The target is a barnase inhibitor from an unclassified Pseudanabaena, or possibly one domain of it.

Target sequence: MAKHITQLLPVKPLADQNTKIFYLDGREIQDKQSFLQKVAEVMQFPDYFGYNWDAFEECITDLDWCPAAQYILIYDYPEAFSTAEPEEWMIAYDILRLAVEYWQSTDTPLGVLLFGETLTDRTL

Starting nanobody, numbered sequentially along the chain: QVQLVESGGGLVQAEGSLRLSCLVSGDTSNYRSIGWYRQAPGKQREFVARIFKDGYILYADSVRGRFTISKDNSKKTLYLQMGSLQPEDTAVYYCRLSSGTSYWGQGTQVTVSS

Predicted starting complex, target first:
Amino acid sequence: MAKHITQLLPVKPLADQNTKIFYLDGREIQDKQSFLQKVAEVMQFPDYFGYNWDAFEECITDLDWCPAAQYILIYDYPEAFSTAEPEEWMIAYDILRLAVEYWQSTDTPLGVLLFGETLTDRTL
Amino acid sequence: QVQLVESGGGLVQAEGSLRLSCLVSGDTSNYRSIGWYRQAPGKQREFVARIFKDGYILYADSVRGRFTISKDNSKKTLYLQMGSLQPEDTAVYYCRLSSGTSYWGQGTQVTVSS
């Protein structure tokens, strides 16, 4: 059973000025490698990032190079990836979900908002 | 201030084992995780293994099943037990503590001969 997150609108900006917002434009993200390249650029992953799923999970649960009181990742057009490579998409989705769960146990939460035509937002 | 001192590196034959230690000193009350990274000659530093404060562990695919990360909080020491070592594991191994700021050790050399 796969979860589908669709959020038509709205994305409500937080009032806290200590929020770091990352925008990931998914229109040209159709596979694992383009996803890892774009997310590393957007989230400023350090030069030791190894462009694999283990490295992605390590970096997204770290963020020491981008200190903030909270984080928001906006992933626009995720269906380009999810329809082109659904098995790799599920791995990316699971890591994002686990990262959200990890950060909620800390004082610096991470939110992820997926904006897709057929996705329902189930942000934790 | 946090300080990290690695030890246990050395020369070992292929298929051998080695145990690295990282002694942590200073105020670590708010740390998030601690782990190992390595840098081979002419390559970028890469992630090896990381253990979170709550005990969750991440491994790089290249070491999964061969290396074991662990910590002893009473001794303030992080360990990396390395087994089935191969020449491509030759690198300087660094300990890193994450607390909203990164602290790095000086590194310890591991050399695996064929």
């Amino acid at each position: 059973m796969a979860k589908h997150i669709t959020q038509l609108l709205p994305v409500k900006p937080l009032a806290d000025q200590n929020t770091k917002i990352f925008y990931l434009d998914g229109r040209e993200i159709q596979d694992k490698q383009s996803f890892l390249q774009k997310v590393a650029e957007v989230m400023q992953f350090p030069d030791y990032f190894g462009y694999n799923w283990d490295a992605f999970e390590e970096c997204i649960t770290d963020l020491d190079w981008c200190p903030a009181a909270q984080y928001i990742l906006i992933y626009d057009y995720p269906e380009a990836f999810s329809t082109a490579e659904p098995e790799e998409w599920m791995i990316a989705y699971d890591i994002l979900r686990l990262a959200v769960e990890y950060w909620q146990s800390t004082d610096t939460p991470l939110g992820v908002l997926l904006f897709g035509e057929t996705l329902t937002d189930r942000t934790l | 201030q946090v300080q990290l001192v690695e030890s246990g590196g050395g020369l070992v034959q292929a298929e051998g084992s080695l145990r690295l230690s990282c002694l942590v000193s200073g105020d670590t009350s708010n740390y998030r995780s601690i782990g190992w990274y390595r840098q081979a000659p002419g390559k970028q530093r890469e992630f090896v293994a990381r253990i979170f404060k709550d005990g969750y562990i991440l491994y790089a695919d290249s070491v999964r099943g061969r290396f074991t990360i662990s910590k002893d909080n009473s001794k303030k020491t992080l360990y990396l037990q390395m087994g089935s070592l191969q020449p491509e594991d030759t690198a300087v191994y660094y300990c890193r503590l994450s607390s909203g700021t990164s602290y790095w050790g000086q590194g310890t050399q591991v050399t695996v001969s064929s």

Every structure and binding outcome here comes from prediction, and none has been measured.

What does R50K/G100S/T101N do to the starting design? The binder's R50, in CDR2, forms a salt bridge with target E58, hydrogen-bonds to T61 and packs against D62. In CDR3, the G100 backbone hydrogen-bonds to target D64, which T101 only grazes. The result is a large predicted loss, so the start remains the working design. The variant has no reliable pose, and no single edit can be blamed.

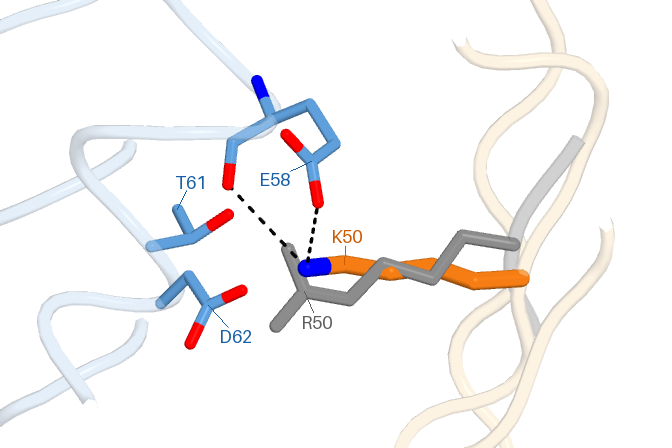
R50K beside target E58, T61 and D62, with the old side chain gray, the new one orange and target residues blue. Here and below, any dashes link polar atoms that lie close in one sampled model; the discussion ignores those that don't recur across predictions.

How does R50K/K53S fare, pairing the same edit with one at a CDR2 lysine that makes no lasting target contact? Predicted binding is sharply reduced, again without a dependable pose. Lysine has fewer hydrogen-bond donors than arginine, but neither variant tests R50K alone.

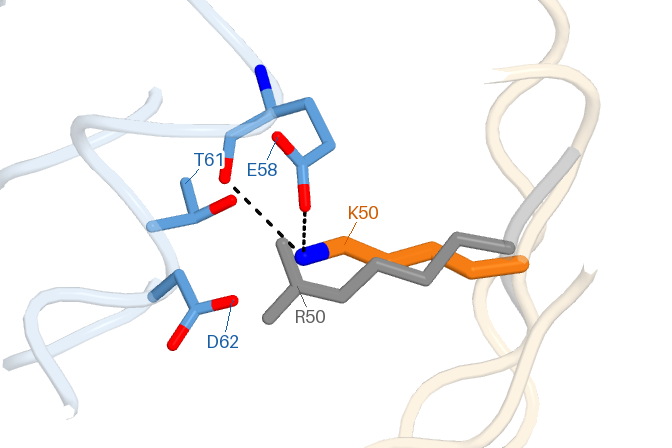
R50K with target E58, T61 and D62.

What follows from R32D/R96I? In CDR1, R32 pairs with target D64 and rests on W103, while R96 in CDR3 forms salt bridges with target E58, D62 and D64. The modelled interaction gets much weaker, and no convincing complex emerges. Removing positive charges and adding a negative one probably suits this acidic patch poorly.

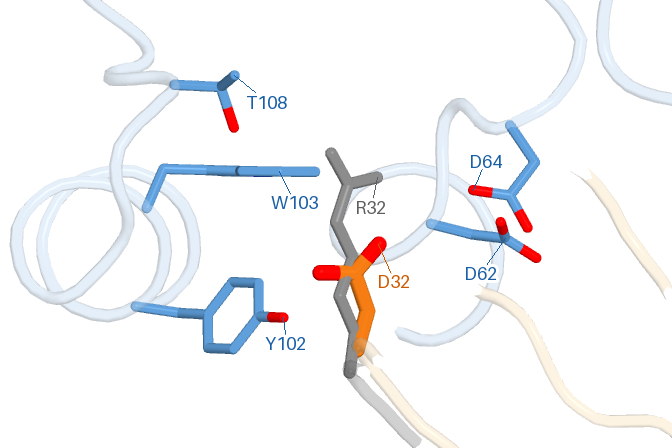
R32D, laid onto the earlier design's pose, with target D62, D64, Y102, W103 and T108.

What is the effect of F52L/S98H? F52 in CDR2 lies against the target's helical residues T61 and Y102, and S98 in CDR3 hydrogen-bonds to D64 in a target loop. The predicted effect is strongly negative, leaving the pose uncertain. Histidine may be too bulky for the serine's place, though the edits cannot be separated.

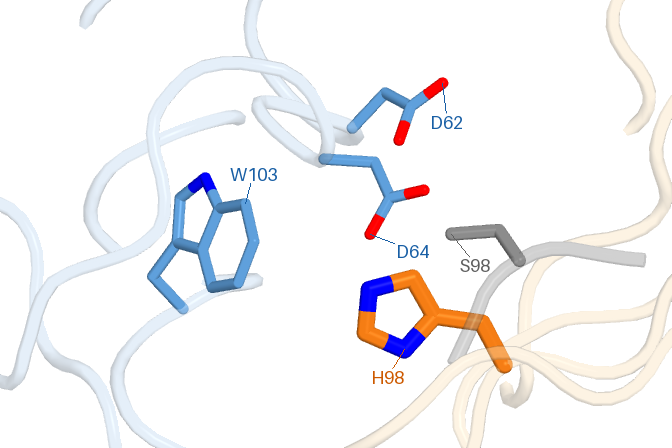
S98H with target D62, D64 and W103.

How does R50K/F52L/S102T compare? R50 engages target E58, T61 and D62, F52 covers T61 and Y102, and the binder's S102 in CDR3 hydrogen-bonds to target D64. Predicted binding is improved, and this becomes the working design. K50 keeps the bonds to E58 and T61 but leaves D62, while L52 and T102 preserve their predecessors' contacts. R32 also gains a backbone hydrogen bond with target Y102. Conservative replacements may refine the fit while retaining the chemistry. R50K and F52L both appeared in losing variants, so their effects evidently depend on the accompanying edits.

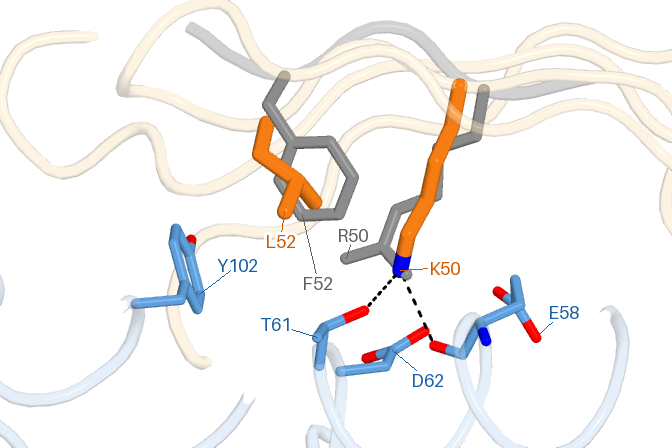
R50K and F52L with target E58, T61, D62 and Y102.

What happens with R32A/D54R/T102I? R32 now contacts target D64, Y102, W103 and T108. The binder's D54 in CDR2 brushes target Y102, and its T102 hydrogen-bonds to D64. A large predicted loss follows, with no trustworthy pose. Neither alanine nor isoleucine offers a polar side chain to target D64, which may explain it.

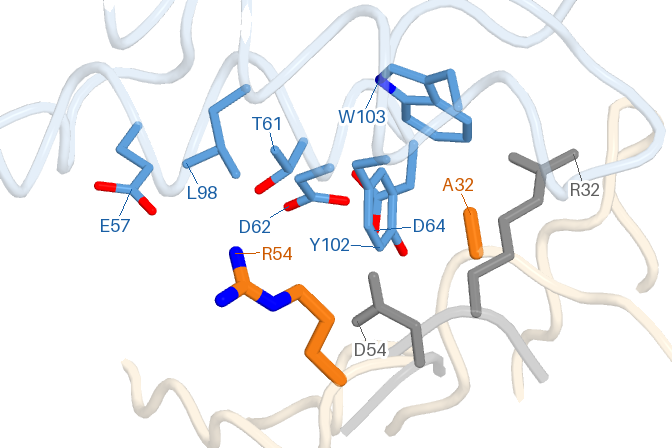
R32A and D54R with target E57, T61, D62, D64, L98, Y102 and W103.

And K50R/T102R, where the lysine bonds to target E58 and T61 and the threonine to D64? The modelled interaction gets far weaker, and the binder finds no settled position. R50 was compatible with the starting pose, so suspicion falls on R102, which may be too long for this spot despite its complementary charge.

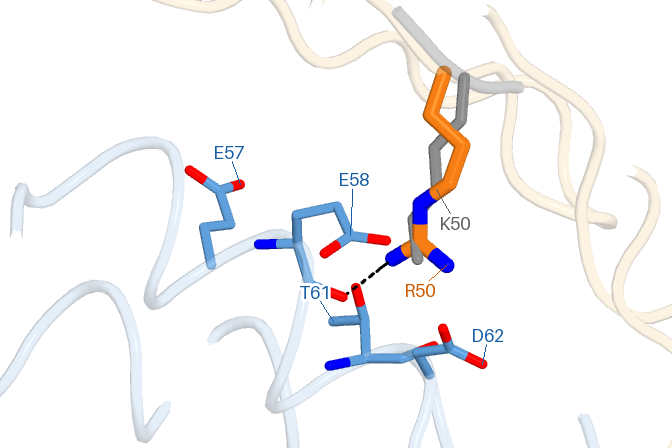
K50R with target E57, E58, T61 and D62.

What does G100Y/T101K bring to CDR3, where the glycine backbone bonds to target D64 and the threonine hardly reaches it? Predicted binding is greatly reduced. Y100 keeps the backbone bond, K101 forms no salt bridge, and the binder's L58 gains packing on target E58. These contacts do not explain the loss.

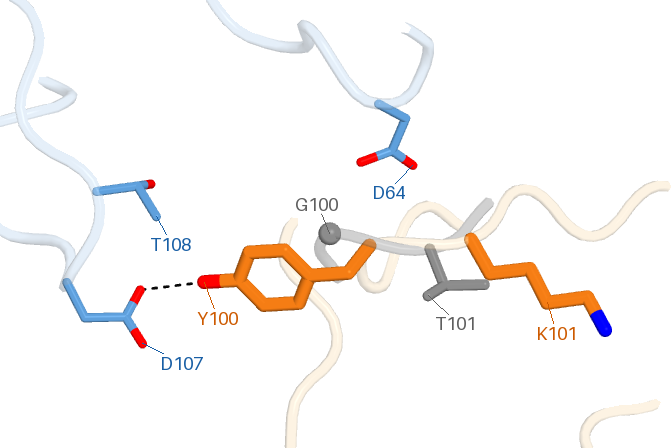
G100Y and T101K with target D64, D107 and T108.

How does the design respond to L52M/D54L in CDR2? L52 rests on target T61 and Y102, and the binder's D54 skims Y102. The predicted effect is negative. M52 retains Y102 but leaves T61, and L54 meets target S105. The binder's Y56 gains packing on Y102, while R32 exchanges its contacts with Y102 and W103 for bonds to the backbone of target D62 and L63. R96 loses its salt bridge to D64. The edits seem to disturb contacts well beyond their own loop.

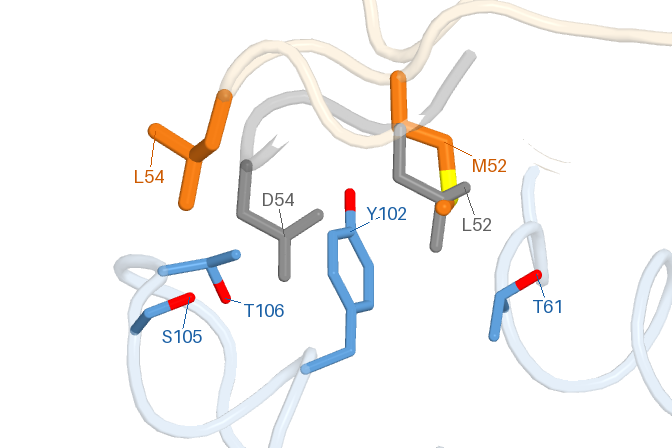
L52M and D54L with target T61, Y102, S105 and T106.

What comes of R32S/Y56V/T101R? R32 spans target D64, Y102, W103 and T108, Y56 in CDR2 hydrogen-bonds to target E57, and T101 sits at the edge of D64. The predicted loss is large, and no pose is reliable. Every variant replacing R32 has now lost its pose, suggesting that this long, charged side chain matters, although it is never changed alone.

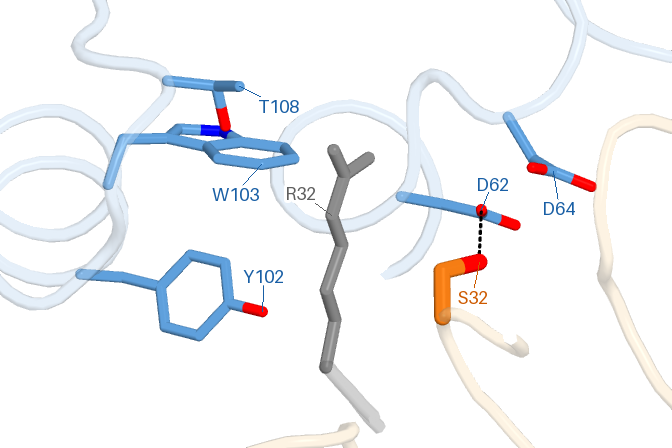
R32S with target D62, D64, Y102, W103 and T108.

What about Y56R/L58Y/T101V? In CDR2, Y56 hydrogen-bonds to target E57 and L58 packs against it, while T101 grazes D64. The modelled interaction gets much weaker. R56 forms a salt bridge with E57, Y58 bonds to E57 and packs on E57 and E58, and V101 stays peripheral. However, the binder's framework residue Y37 loses its packing on target E58, and its D61 loses a backbone hydrogen bond with target D54. The larger tyrosine may push the framework away.

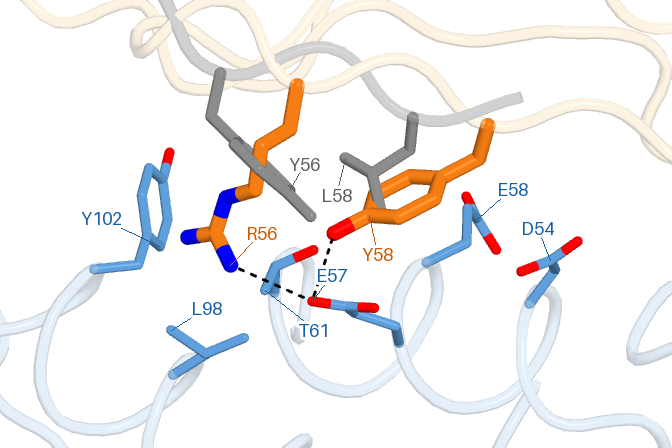
L58Y and Y56R with target D54, E57, E58, T61, L98 and Y102.

How does Y56R/T101I perform, changing the tyrosine bonded to target E57 and the threonine at the fringe of D64? It gives a predicted gain and becomes the working design. Here R56 reaches target L98, packing against it and hydrogen-bonding to its backbone, while I101 makes only glancing contact with D64. Arginine's long stem and polar tip may suit this helical site, which it did not reach alongside Y58. The gain still belongs to both edits together.

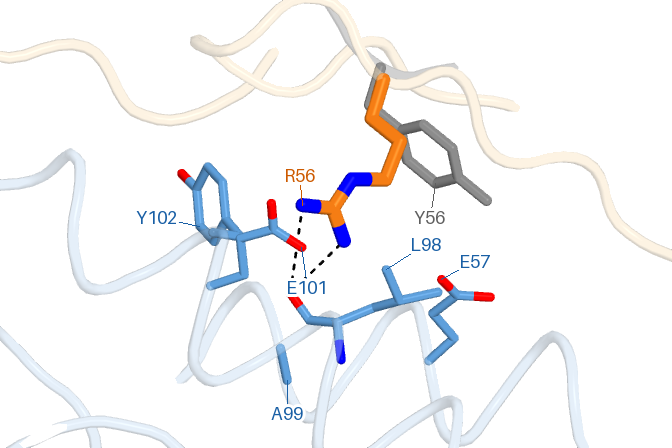
Y56R with target E57, L98, A99, E101 and Y102.

What results from D54E/I101A/T102D? The binder's D54 lightly touches target Y102 and S105, I101 brushes D64, and T102 hydrogen-bonds to D64. Predicted binding is reduced by a wide margin. E54 packs on Y102 and S105, and A101 remains marginal, but D102 puts a negative charge next to target D64. Trading a hydrogen bond for repulsion is the likeliest cause.

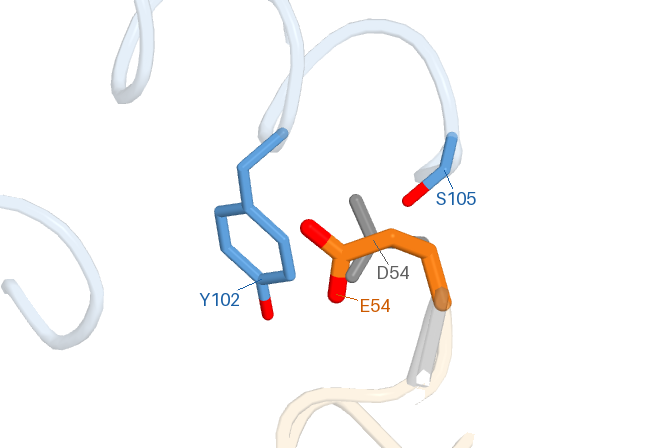
D54E with target Y102 and S105.

Where does L52T/R96N/S99Y lead? L52 packs on target T61 and Y102, R96 pairs with D62 and D64, and S99 in CDR3 scarcely meets D64. The predicted effect is strongly negative, with no credible pose. As with R96I, the acidic cluster loses a positive partner, a plausible cause that the other edits leave unproven.

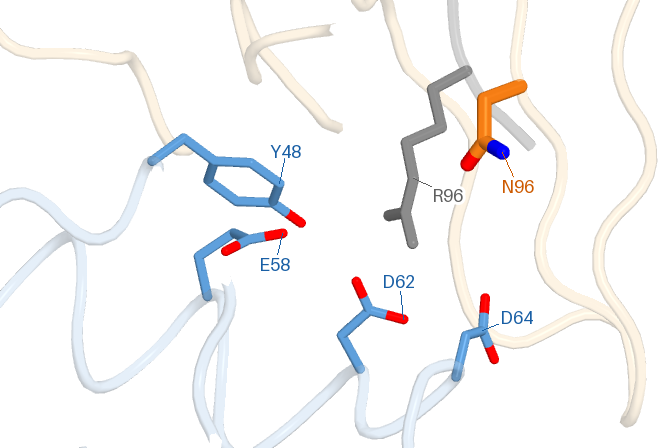
R96N with target Y48, E58, D62 and D64.

What does K53S/L58I do in CDR2, where the lysine now skims target Y102 and the leucine rests on E57? The modelled interaction gets stronger, and these edits join the working design. S53 stays marginal, I58 keeps the packing on E57, and R56 adds packing against target Y102. The loop may settle more snugly. K53S also appeared in an early loss, so it is not helpful in every setting.

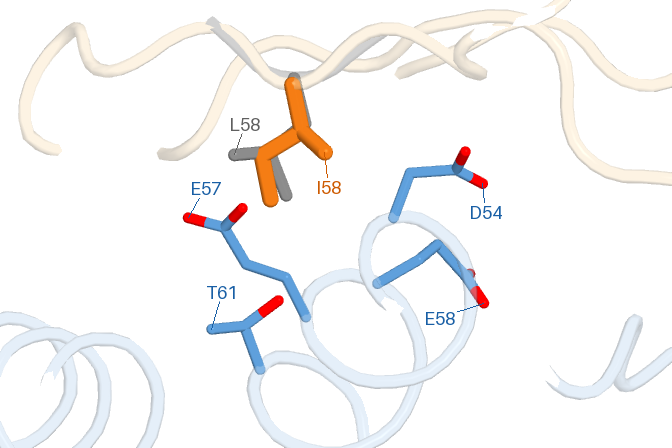
L58I with target D54, E57, E58 and T61.

How does L52M/R56Y turn out? L52 contacts target T61 and Y102, while R56 bonds to the L98 backbone and packs on L98 and Y102. There is a large predicted loss. M52 keeps both of leucine's partners, but Y56 returns to target E57. This supports the value of arginine reaching L98, though methionine has now featured in two losses and may contribute.

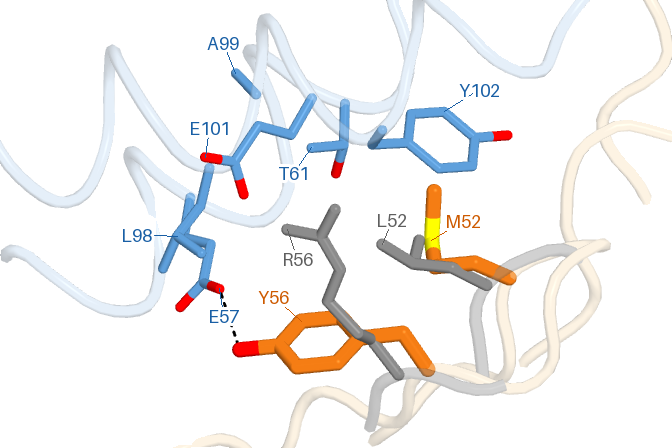
R56Y and L52M with target E57, T61, L98, A99, E101 and Y102.

What is the outcome of L52S/D54F, given that the leucine packs on target T61 and Y102 and the aspartate on Y102? Predicted binding is heavily reduced. S52 touches only Y102, F54 lies against target S105 and T106, and R56 loses its hold on L98. A smaller residue at 52 and a bulkier one at 54 may shift CDR2 out of place.

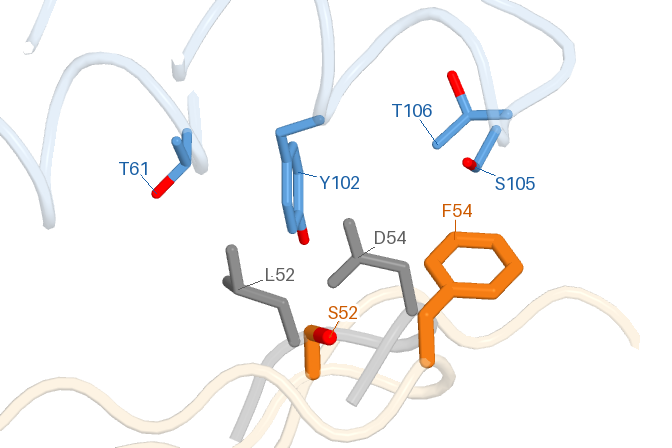
D54F and L52S with target T61, Y102, S105 and T106.

The best design carries R50K/F52L/K53S/Y56R/L58I/T101I/S102T. Its modelled interface is confident, and its predicted binding is greatly improved over the start.

Final sequence: QVQLVESGGGLVQAEGSLRLSCLVSGDTSNYRSIGWYRQAPGKQREFVAKILSDGRIIYADSVRGRFTISKDNSKKTLYLQMGSLQPEDTAVYYCRLSSGITYWGQGTQVTVSS

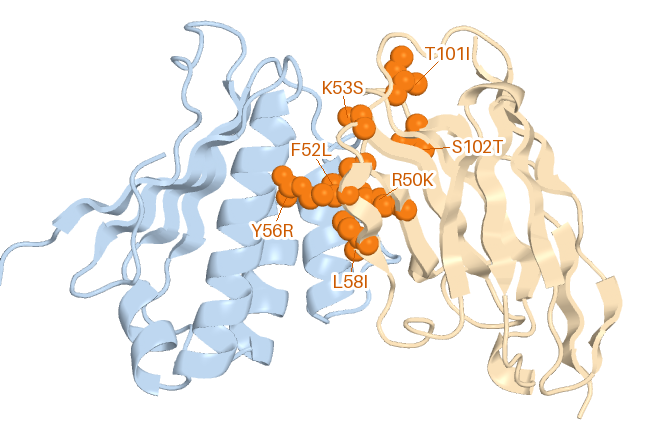
The whole final complex, with the target pale blue, the binder pale orange and side chains that differ from the start as orange spheres.

The predictions favor a binder that meets the target's acidic E58, D62 and D64 with well-placed positive charges: R32, K50 and R96. Target D64 is also served by small hydrogen-bonding residues in CDR3, namely S98, T102 and the backbone of G100. In the framework, aromatic Y37 and F47 pack against target E58, with Y37 also covering Y48.

Along the target's helices, the favored binder has leucine at 52 against T61 and Y102, arginine at 56 reaching L98 and Y102, and a compact hydrophobic side chain at 58 against E57. Binder positions 53 and 101 contribute little direct contact.

The predictions argue against removing R32 or R96, placing an acid beside target D64, or adding bulk at binder positions 54, 58, 98, 100 and 102, and an extra positive charge or salt bridge is no assurance of a gain. Because every variant combines edits, these preferences are inferences about combinations, and each may depend on its neighbors.